Substitutions in a minibinder against cellular retinoic acid-binding protein 2

The target was cellular retinoic acid-binding protein 2.

Target sequence: MPNFSGNWKIIRSENFEEMLKALGVNMMMRKIAVAAASKPAVEIKQENDDTFYIKTSTTVRTTEINFKIGEEFEEQTVDGRPCKSLVKWESENKMVCEQRLLKGEGPKTSWSRELTNDGELILTMTADDVVCTRVYVRE

Starting binder sequence: DELRSLLSESAATYVHWIRQLAPEEVVEIYEAVAADPPATPAQKRLHRRELRVLAERVRRSRDPGDRRSRRRALELLRQ

Predicted structure:
Amino acid sequence: MPNFSGNWKIIRSENFEEMLKALGVNMMMRKIAVAAASKPAVEIKQENDDTFYIKTSTTVRTTEINFKIGEEFEEQTVDGRPCKSLVKWESENKMVCEQRLLKGEGPKTSWSRELTNDGELILTMTADDVVCTRVYVRE
Amino acid sequence: DELRSLLSESAATYVHWIRQLAPEEVVEIYEAVAADPPATPAQKRLHRRELRVLAERVRRSRDPGDRRSRRRALELLRQ
Repeated sequence: MPNFSGNWKIIRSENFEEMLKALGVNMMMRKIAVAAASKPAVEIKQENDDTFYIKTSTTVRTTEINFKIGEEFEEQTVDGRPCKSLVKWESENKMVCEQRLLKGEGPKTSWSRELTNDGELILTMTADDVVCTRVYVRE
Repeated sequence: DELRSLLSESAATYVHWIRQLAPEEVVEIYEAVAADPPATPAQKRLHRRELRVLAERVRRSRDPGDRRSRRRALELLRQ
């Protein structure tokens, strides 16, 4: 199994503001979120083949999730709505998370994390038909 | 951990969050808003005020990044 562990530095971001717009985030708040998310500190700890901890830190917030592949856990969508998440392996090097809201309705969200042969970590986040791609390298 | 507060539409919530950002992030937002056609005169006035608050907050900082951000903020305010 590939090892996702490490401290990851972002090198590319595509469609992050467009995704926030699809989620209904107003223009002023989108500018704050884009600025705050421009240089996140990302720490991943993979405890075994299926057990993960992911910490994402920015100037305005820190998130931490702990999950096991195949077991539902609670987190928040990228726009902060509480959800149930379920992560499954799509391939040896790619995990995919489907999400469902705990309350209310909104755009369908999901994410995936993939390790490339070149040592990049690709985070994909989807809101309905809008796809945001963020690429990281180990520090 | 208060993402819903960050995404609030109120002016007070906006000011709350912008004042917690790093100085270079505040400058970046001002430049992005100035380049964006939808910004209203009221929104532009709000950002200029926050730019002044930023410049004063880091006035005595010895951090090179803070000093660069302050210089850029003062330059933008002269426009």

All structures and binding outcomes described here were computed predictions, with no experimental measurements behind them.

Trial 1. In the S8->M variant, predicted recognition of the target was poorer than in the starting design, which served as the parent. The substitution replaced a small hydroxyl side chain in a binder loop with a long, nonpolar one. Neither design could be placed reliably on the target, so no contact explained the decline, and S8 was kept.

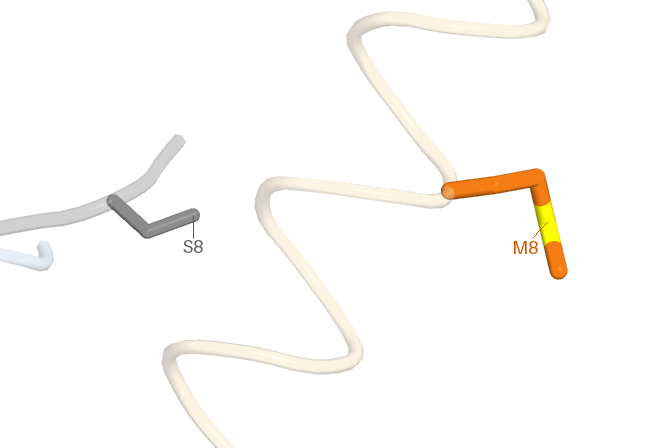
Close-up of S8->M, with the old binder laid onto the new pose, the old side chain gray and the new one orange; target residues, blue in the close-ups, were too distant to draw here. Only one of the repeated predictions is pictured each time, with dashes for its possible hydrogen bonds; some don't hold up in repeat predictions, and the text doesn't count them.

Trial 2. The substitution A39->I loosened the binder's predicted hold on the target. Isoleucine added branched, hydrophobic bulk to a loop, but the binding arrangement was uncertain before and after, so its partners could not be identified. The parent was retained.

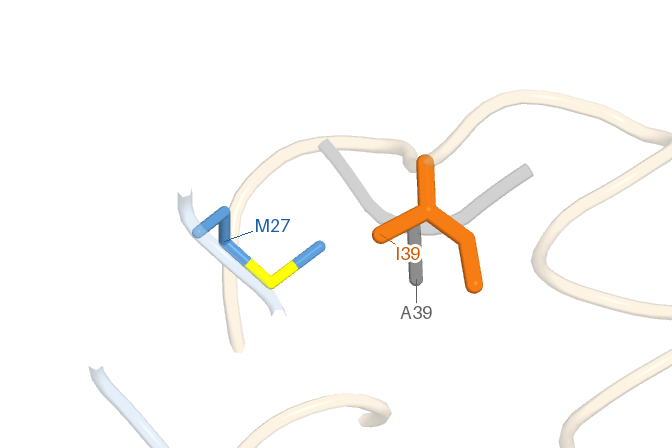
Close-up of A39->I with target M27.

Trial 3. In the L21->Y variant, the modelled hold on the target was weaker. An aliphatic loop residue became a larger aromatic one with a polar tip. Neither had dependable contacts from which to infer a cause, and L21 stayed.

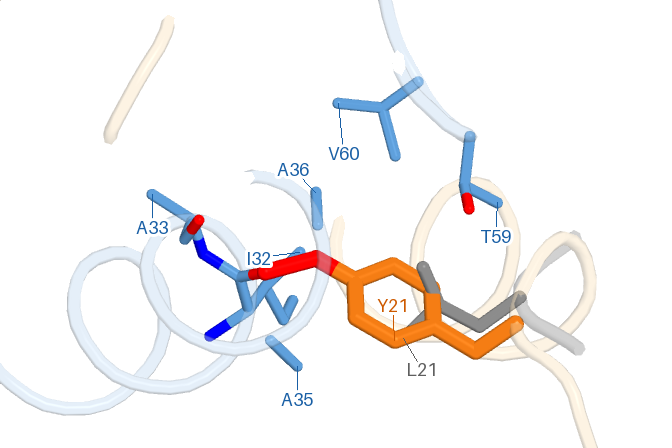
Close-up of L21->Y with target I32, A33, A35, A36, T59 and V60.

Trial 4. With D36->Y, the binder was predicted to hold the target less firmly. This loop substitution removed a negative charge and added a ring. With the docking unresolved in both designs, it was unclear which change mattered, and the variant was set aside.

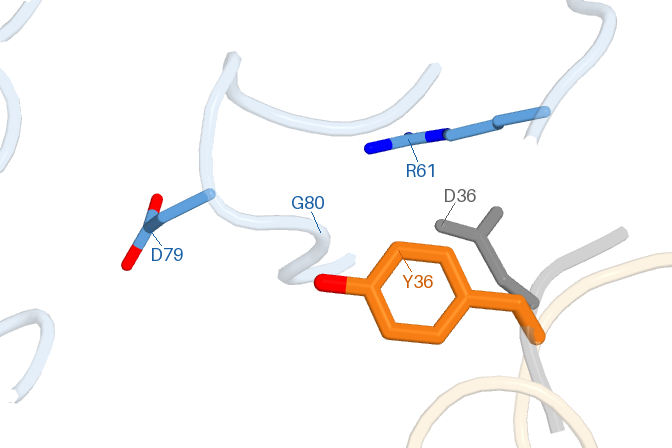
Close-up of D36->Y with target R61, D79 and G80, the old binder laid onto the new pose.

Trial 5. Carrying L21->S, the binder was expected to bind less readily, and the parent again stood. Both a smaller, polar residue and a larger, aromatic one had now fared worse than leucine in this loop. That suggested a preference for a medium-sized aliphatic side chain, although no trustworthy pose was available to support the inference.

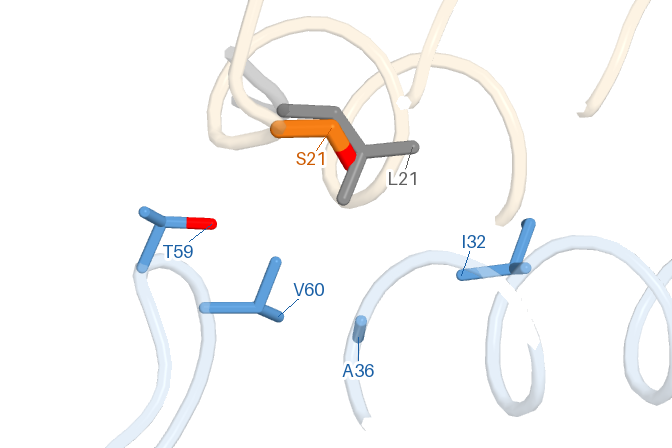
Close-up of L21->S with target I32, A36, T59 and V60.

Trial 6. Predicted affinity declined from the parent with S8->L, which was discarded. Like methionine, leucine put hydrophobic bulk in place of the loop serine. The position may have favored a small or polar residue, but the binder's placement remained too uncertain to show why.

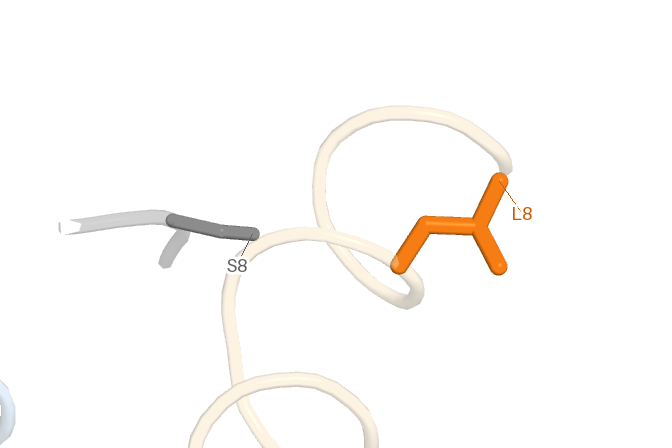
Close-up of S8->L, the old binder laid onto the new pose, with no target residue near enough to draw.

Trial 7. In the Q43->H variant, computed recognition of the target was poorer. A flexible amide in the binder's fourth helix gave way to an imidazole ring. Neither model settled on a reliable interface, leaving the result unexplained, and Q43 was kept.

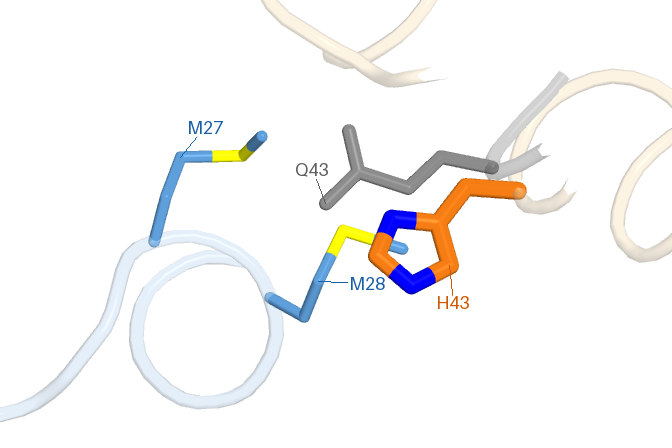
Close-up of Q43->H with target M27 and M28.

Trial 8. The effect of A39->L was a looser predicted hold, so alanine remained. Leucine and isoleucine branch at different carbons, yet both fared worse in this loop. Added bulk was therefore a plausible cause, though neither parent nor variant docked well enough to tell.

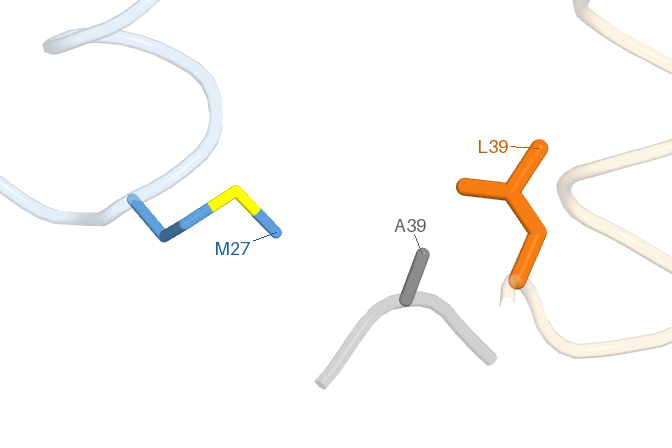
Close-up of A39->L with target M27.

Trial 9. In the D1->E variant, the modelled hold was essentially unchanged. The substitution lengthened the binder's first side chain by a methylene group while preserving its charge. The pose was still indeterminate, and the starting design remained the parent.

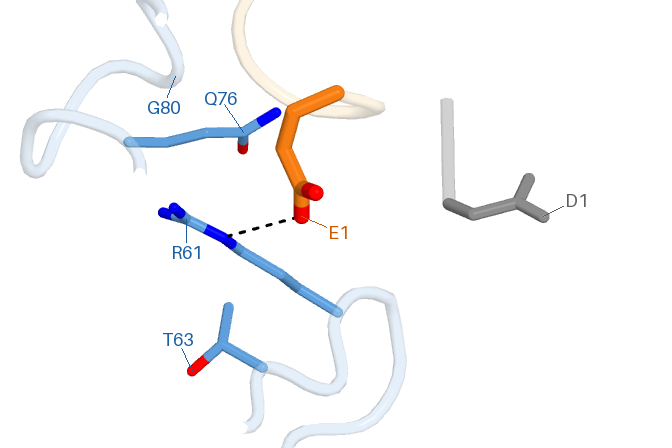
Close-up of D1->E with target R61, T63, Q76 and G80, the old binder laid onto the new pose.

Trial 10. With L7->H, the binder was predicted to hold the target more firmly. No contacts could be assigned to the loop leucine, but the variant took up a well-defined pose in which H7 lay against target G24, V25 and D79 and formed a hydrogen bond to D79. Histidine offers both a flat packing surface and polar nitrogens, a combination that probably suited these target loops better than a pure hydrocarbon. This variant became the parent.

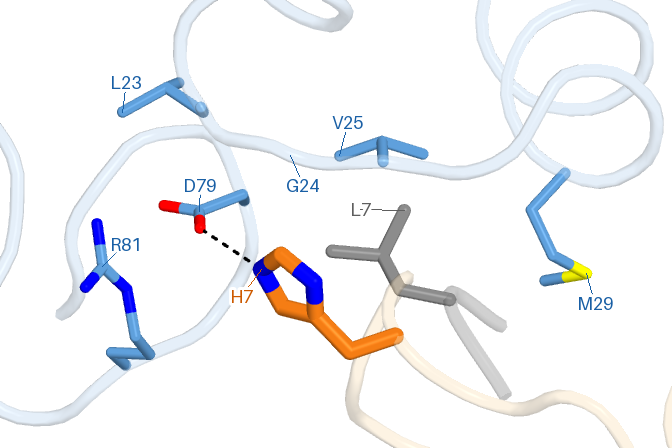
Close-up of L7->H with target L23, G24, V25, M29, D79 and R81.

Trial 11. Carrying Q43->F, the binder was expected to bind about as before. From the fourth helix, glutamine had rested against target M28, whereas phenylalanine reached both M27 and M28. Meanwhile, binder H47 lost contact with target M28, and the backbone hydrogen bond between binder L6 and target D79 disappeared. Aromatic rings pack well with methionine, but the losses may have offset that benefit. The substitution was not adopted.

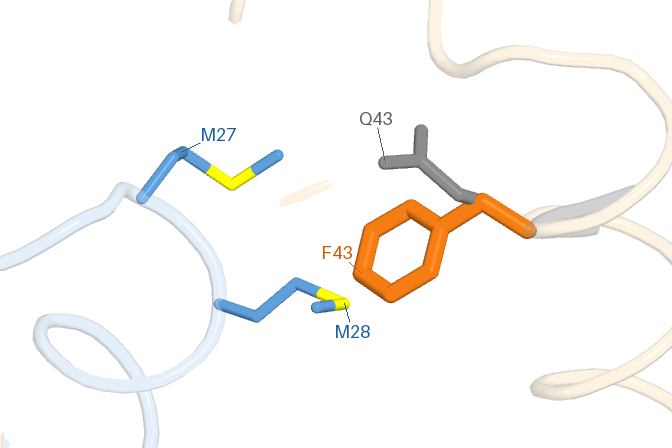
Close-up of Q43->F with target M27 and M28.

Trial 12. In the I29->V variant, predicted recognition of the target was far better. Isoleucine in the binder's third helix had touched target K31, I32 and A35, while the shorter valine kept only K31 and I32. Elsewhere, binder W17 gained packing against target M29, and binder L21 against target I32. Removing a little bulk probably let the surrounding surface seat better on the target helix, enough to outweigh a new approach between the like charges of binder D36 and target E17. V29 was carried forward.

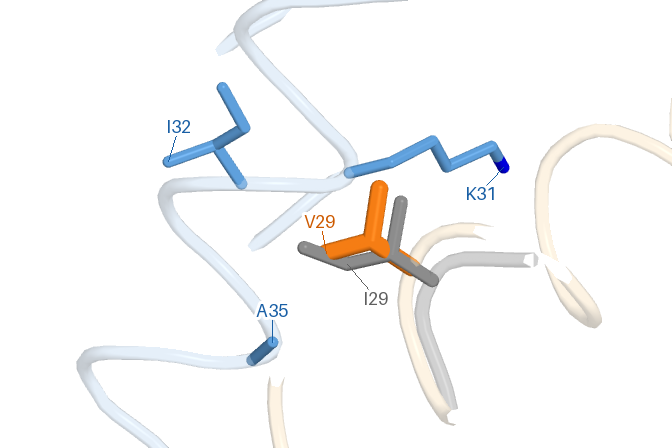
Close-up of I29->V with target K31, I32 and A35.

Trial 13. The substitution P38->E tightened the predicted hold. Neither residue made a persistent contact with the target from this loop position, although binder D36 gained packing against target M27 and binder L21 lost it against target V60. Replacing the rigid proline may have let the loop adjust, but the contacts did not clearly explain the gain. The variant became the new parent.

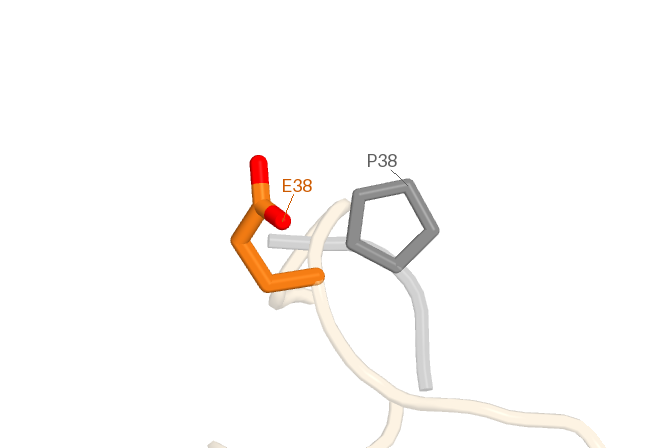
Close-up of P38->E, the old binder laid onto the new pose, with no target residue near enough to draw.

Trial 14. In the E25->V variant, the modelled hold was far weaker. Glutamate in the third helix had packed against target A35 and formed a hydrogen bond to target T59. Valine preserved the packing but had no polar group for the bond. Binder L21 also parted from target A36, and binder E28 from target A35, while binder V33 gained contact with target M27. The hydrogen bond had probably helped to position this part of the binder, and valine's low helix propensity may have added to the cost. E25 was retained.

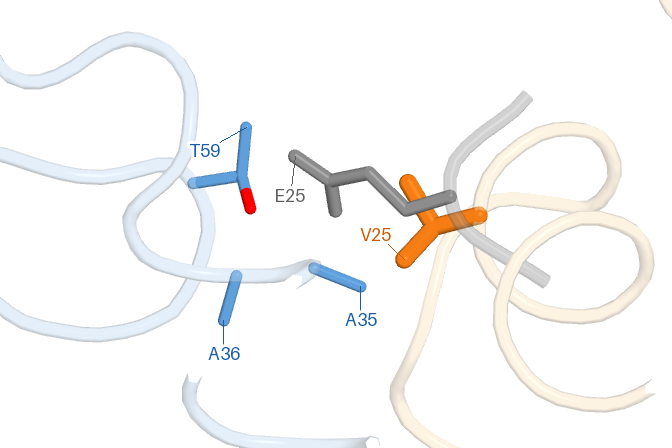
Close-up of E25->V with target A35, A36 and T59.

Trial 15. With R4->Q, the binder was predicted to hold the target about as firmly. Arginine in the first helix had only grazed target R61, Q76, D79 and G80, and glutamine made no lasting contact. The long, positive side chain thus appeared to contribute little, even near an aspartate. The parent was unchanged.

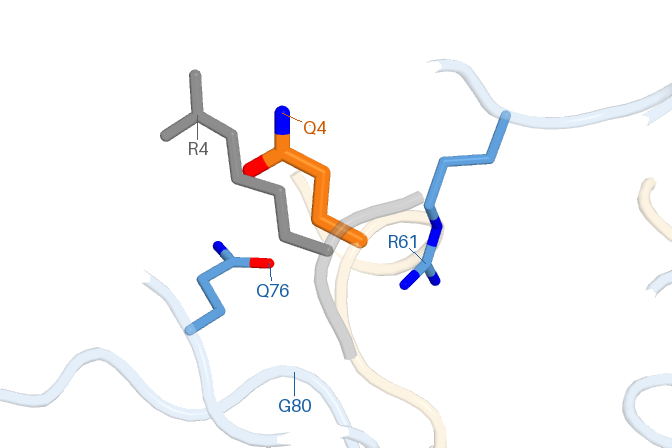
Close-up of R4->Q with target R61, Q76 and G80.

Trial 16. Predicted affinity improved over the parent with E2->F. Glutamate in the first helix had lacked a stable partner, whereas phenylalanine nestled among target M29, I32, A33, V60 and R61. Neighboring binder L3 also gained contact with target R61, Q76 and G80. In exchange, binder L6 lost its packing against target A33 and its backbone hydrogen bond to target D79, and binder H7 no longer packed against D79. Covering a largely hydrophobic patch with an aromatic ring apparently outweighed these losses, and F2 was carried forward.

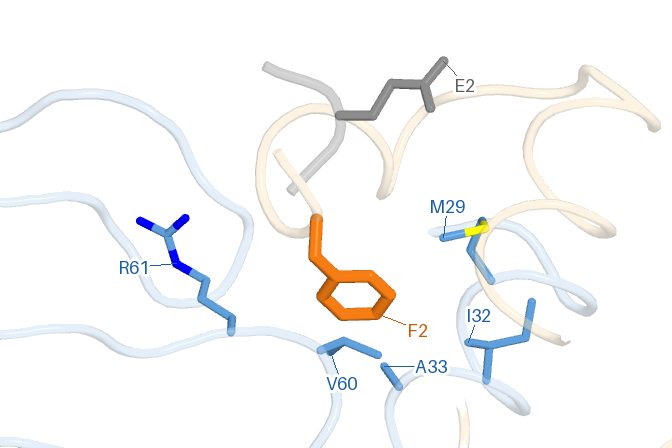
Close-up of E2->F with target M29, I32, A33, V60 and R61, the old binder laid onto the new pose.

Trial 17. Carrying E9->N, the binder was expected to bind much as before. Both loop residues merely brushed target N26, which suggested that the interface depended little on the glutamate's charge or length. The parent was kept.

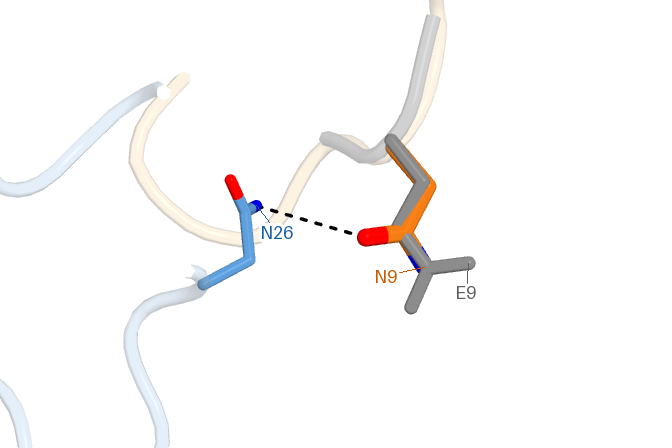
Close-up of E9->N with target N26.

Trial 18. In the E28->A variant, computed recognition of the target was intact. Shortening this side chain in the third helix removed its packing against target A35 and left it without a regular partner. That contact therefore seemed dispensable, and its loss was unlikely to have been the main cost of E25->V. The substitution was not carried forward.

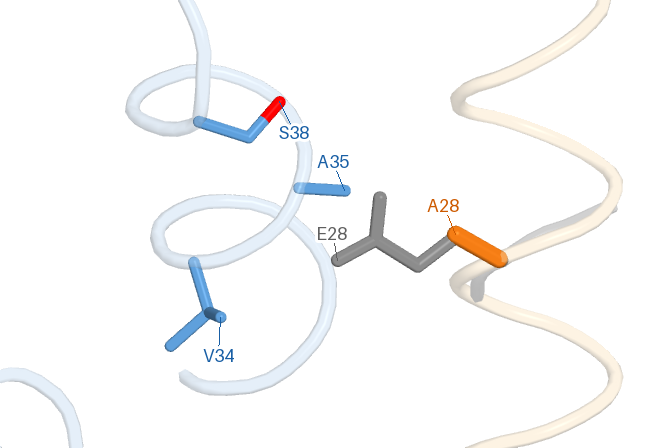
Close-up of E28->A with target V34, A35 and S38.

Trial 19. The substitution Y14->F left the predicted hold neither appreciably tighter nor looser. Tyrosine in the second helix had formed a hydrogen bond to target N26 and lain against target M28 and M29. Lacking the hydroxyl, phenylalanine lost the bond and packed against target M28 and I32. Binder W17 gained contact with target M29 as binder L6 lost it. Either the hydrogen bond contributed little or the rearranged packing compensated, and Y14 stayed.

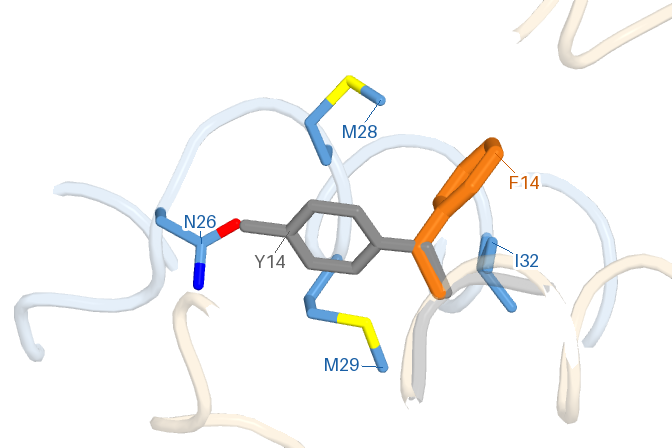
Close-up of Y14->F with target N26, M28, M29 and I32.

The best design overall was E2->F + L7->H + I29->V + P38->E. Its predicted binding was far better than that of the starting design, and its interface was modelled with confidence.

Final binder sequence: DFLRSLHSESAATYVHWIRQLAPEEVVEVYEAVAADPEATPAQKRLHRRELRVLAERVRRSRDPGDRRSRRRALELLRQ

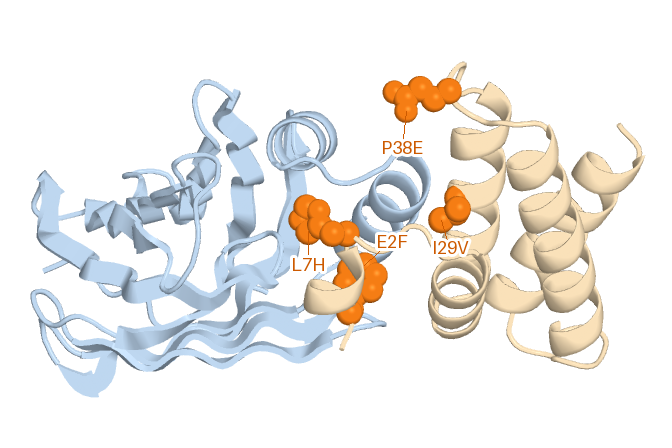
The whole final complex, with the target pale blue, the binder pale orange and the side chains that differ from the start shown as orange spheres.

The predictions favored a binder that fitted nonpolar side chains closely around the target helix from M27 to A36. At binder position 2, this meant an aromatic ring for the patch around target M29, I32, A33 and V60. At position 29, it meant the compact valine rather than isoleucine against target K31 and I32. Leucine at position 21 met target I32 and A36, and either tyrosine or phenylalanine at position 14 covered target M28. Binder L3, L6, W17, I18 and V33 extended the packing, although none was varied.

Around this core, the predictions favored well-placed polar groups: histidine at binder position 7 to bond with target D79, and glutamate at position 25 to bond with target T59. Glutamate was also preferred to proline at position 38. It formed salt bridges with target K21 and R30 in the final model, although these were not evident when it was introduced. Binder D1 and D36 likewise paired with target R61 and K31, respectively, consistent with acidic side chains suiting the site's basic rim.

The substitutions tried at binder positions 1, 4, 9 and 28 made little difference, as did phenylalanine at 43. The predictions argued most strongly against trading the hydrogen-bonding glutamate at 25 for valine, or keeping the extra bulk at 29. They also disfavored larger hydrophobic residues at 8 and 39, tyrosine or serine at 21, tyrosine at 36 and histidine at 43, though those comparisons were made before the binder had a reliable pose.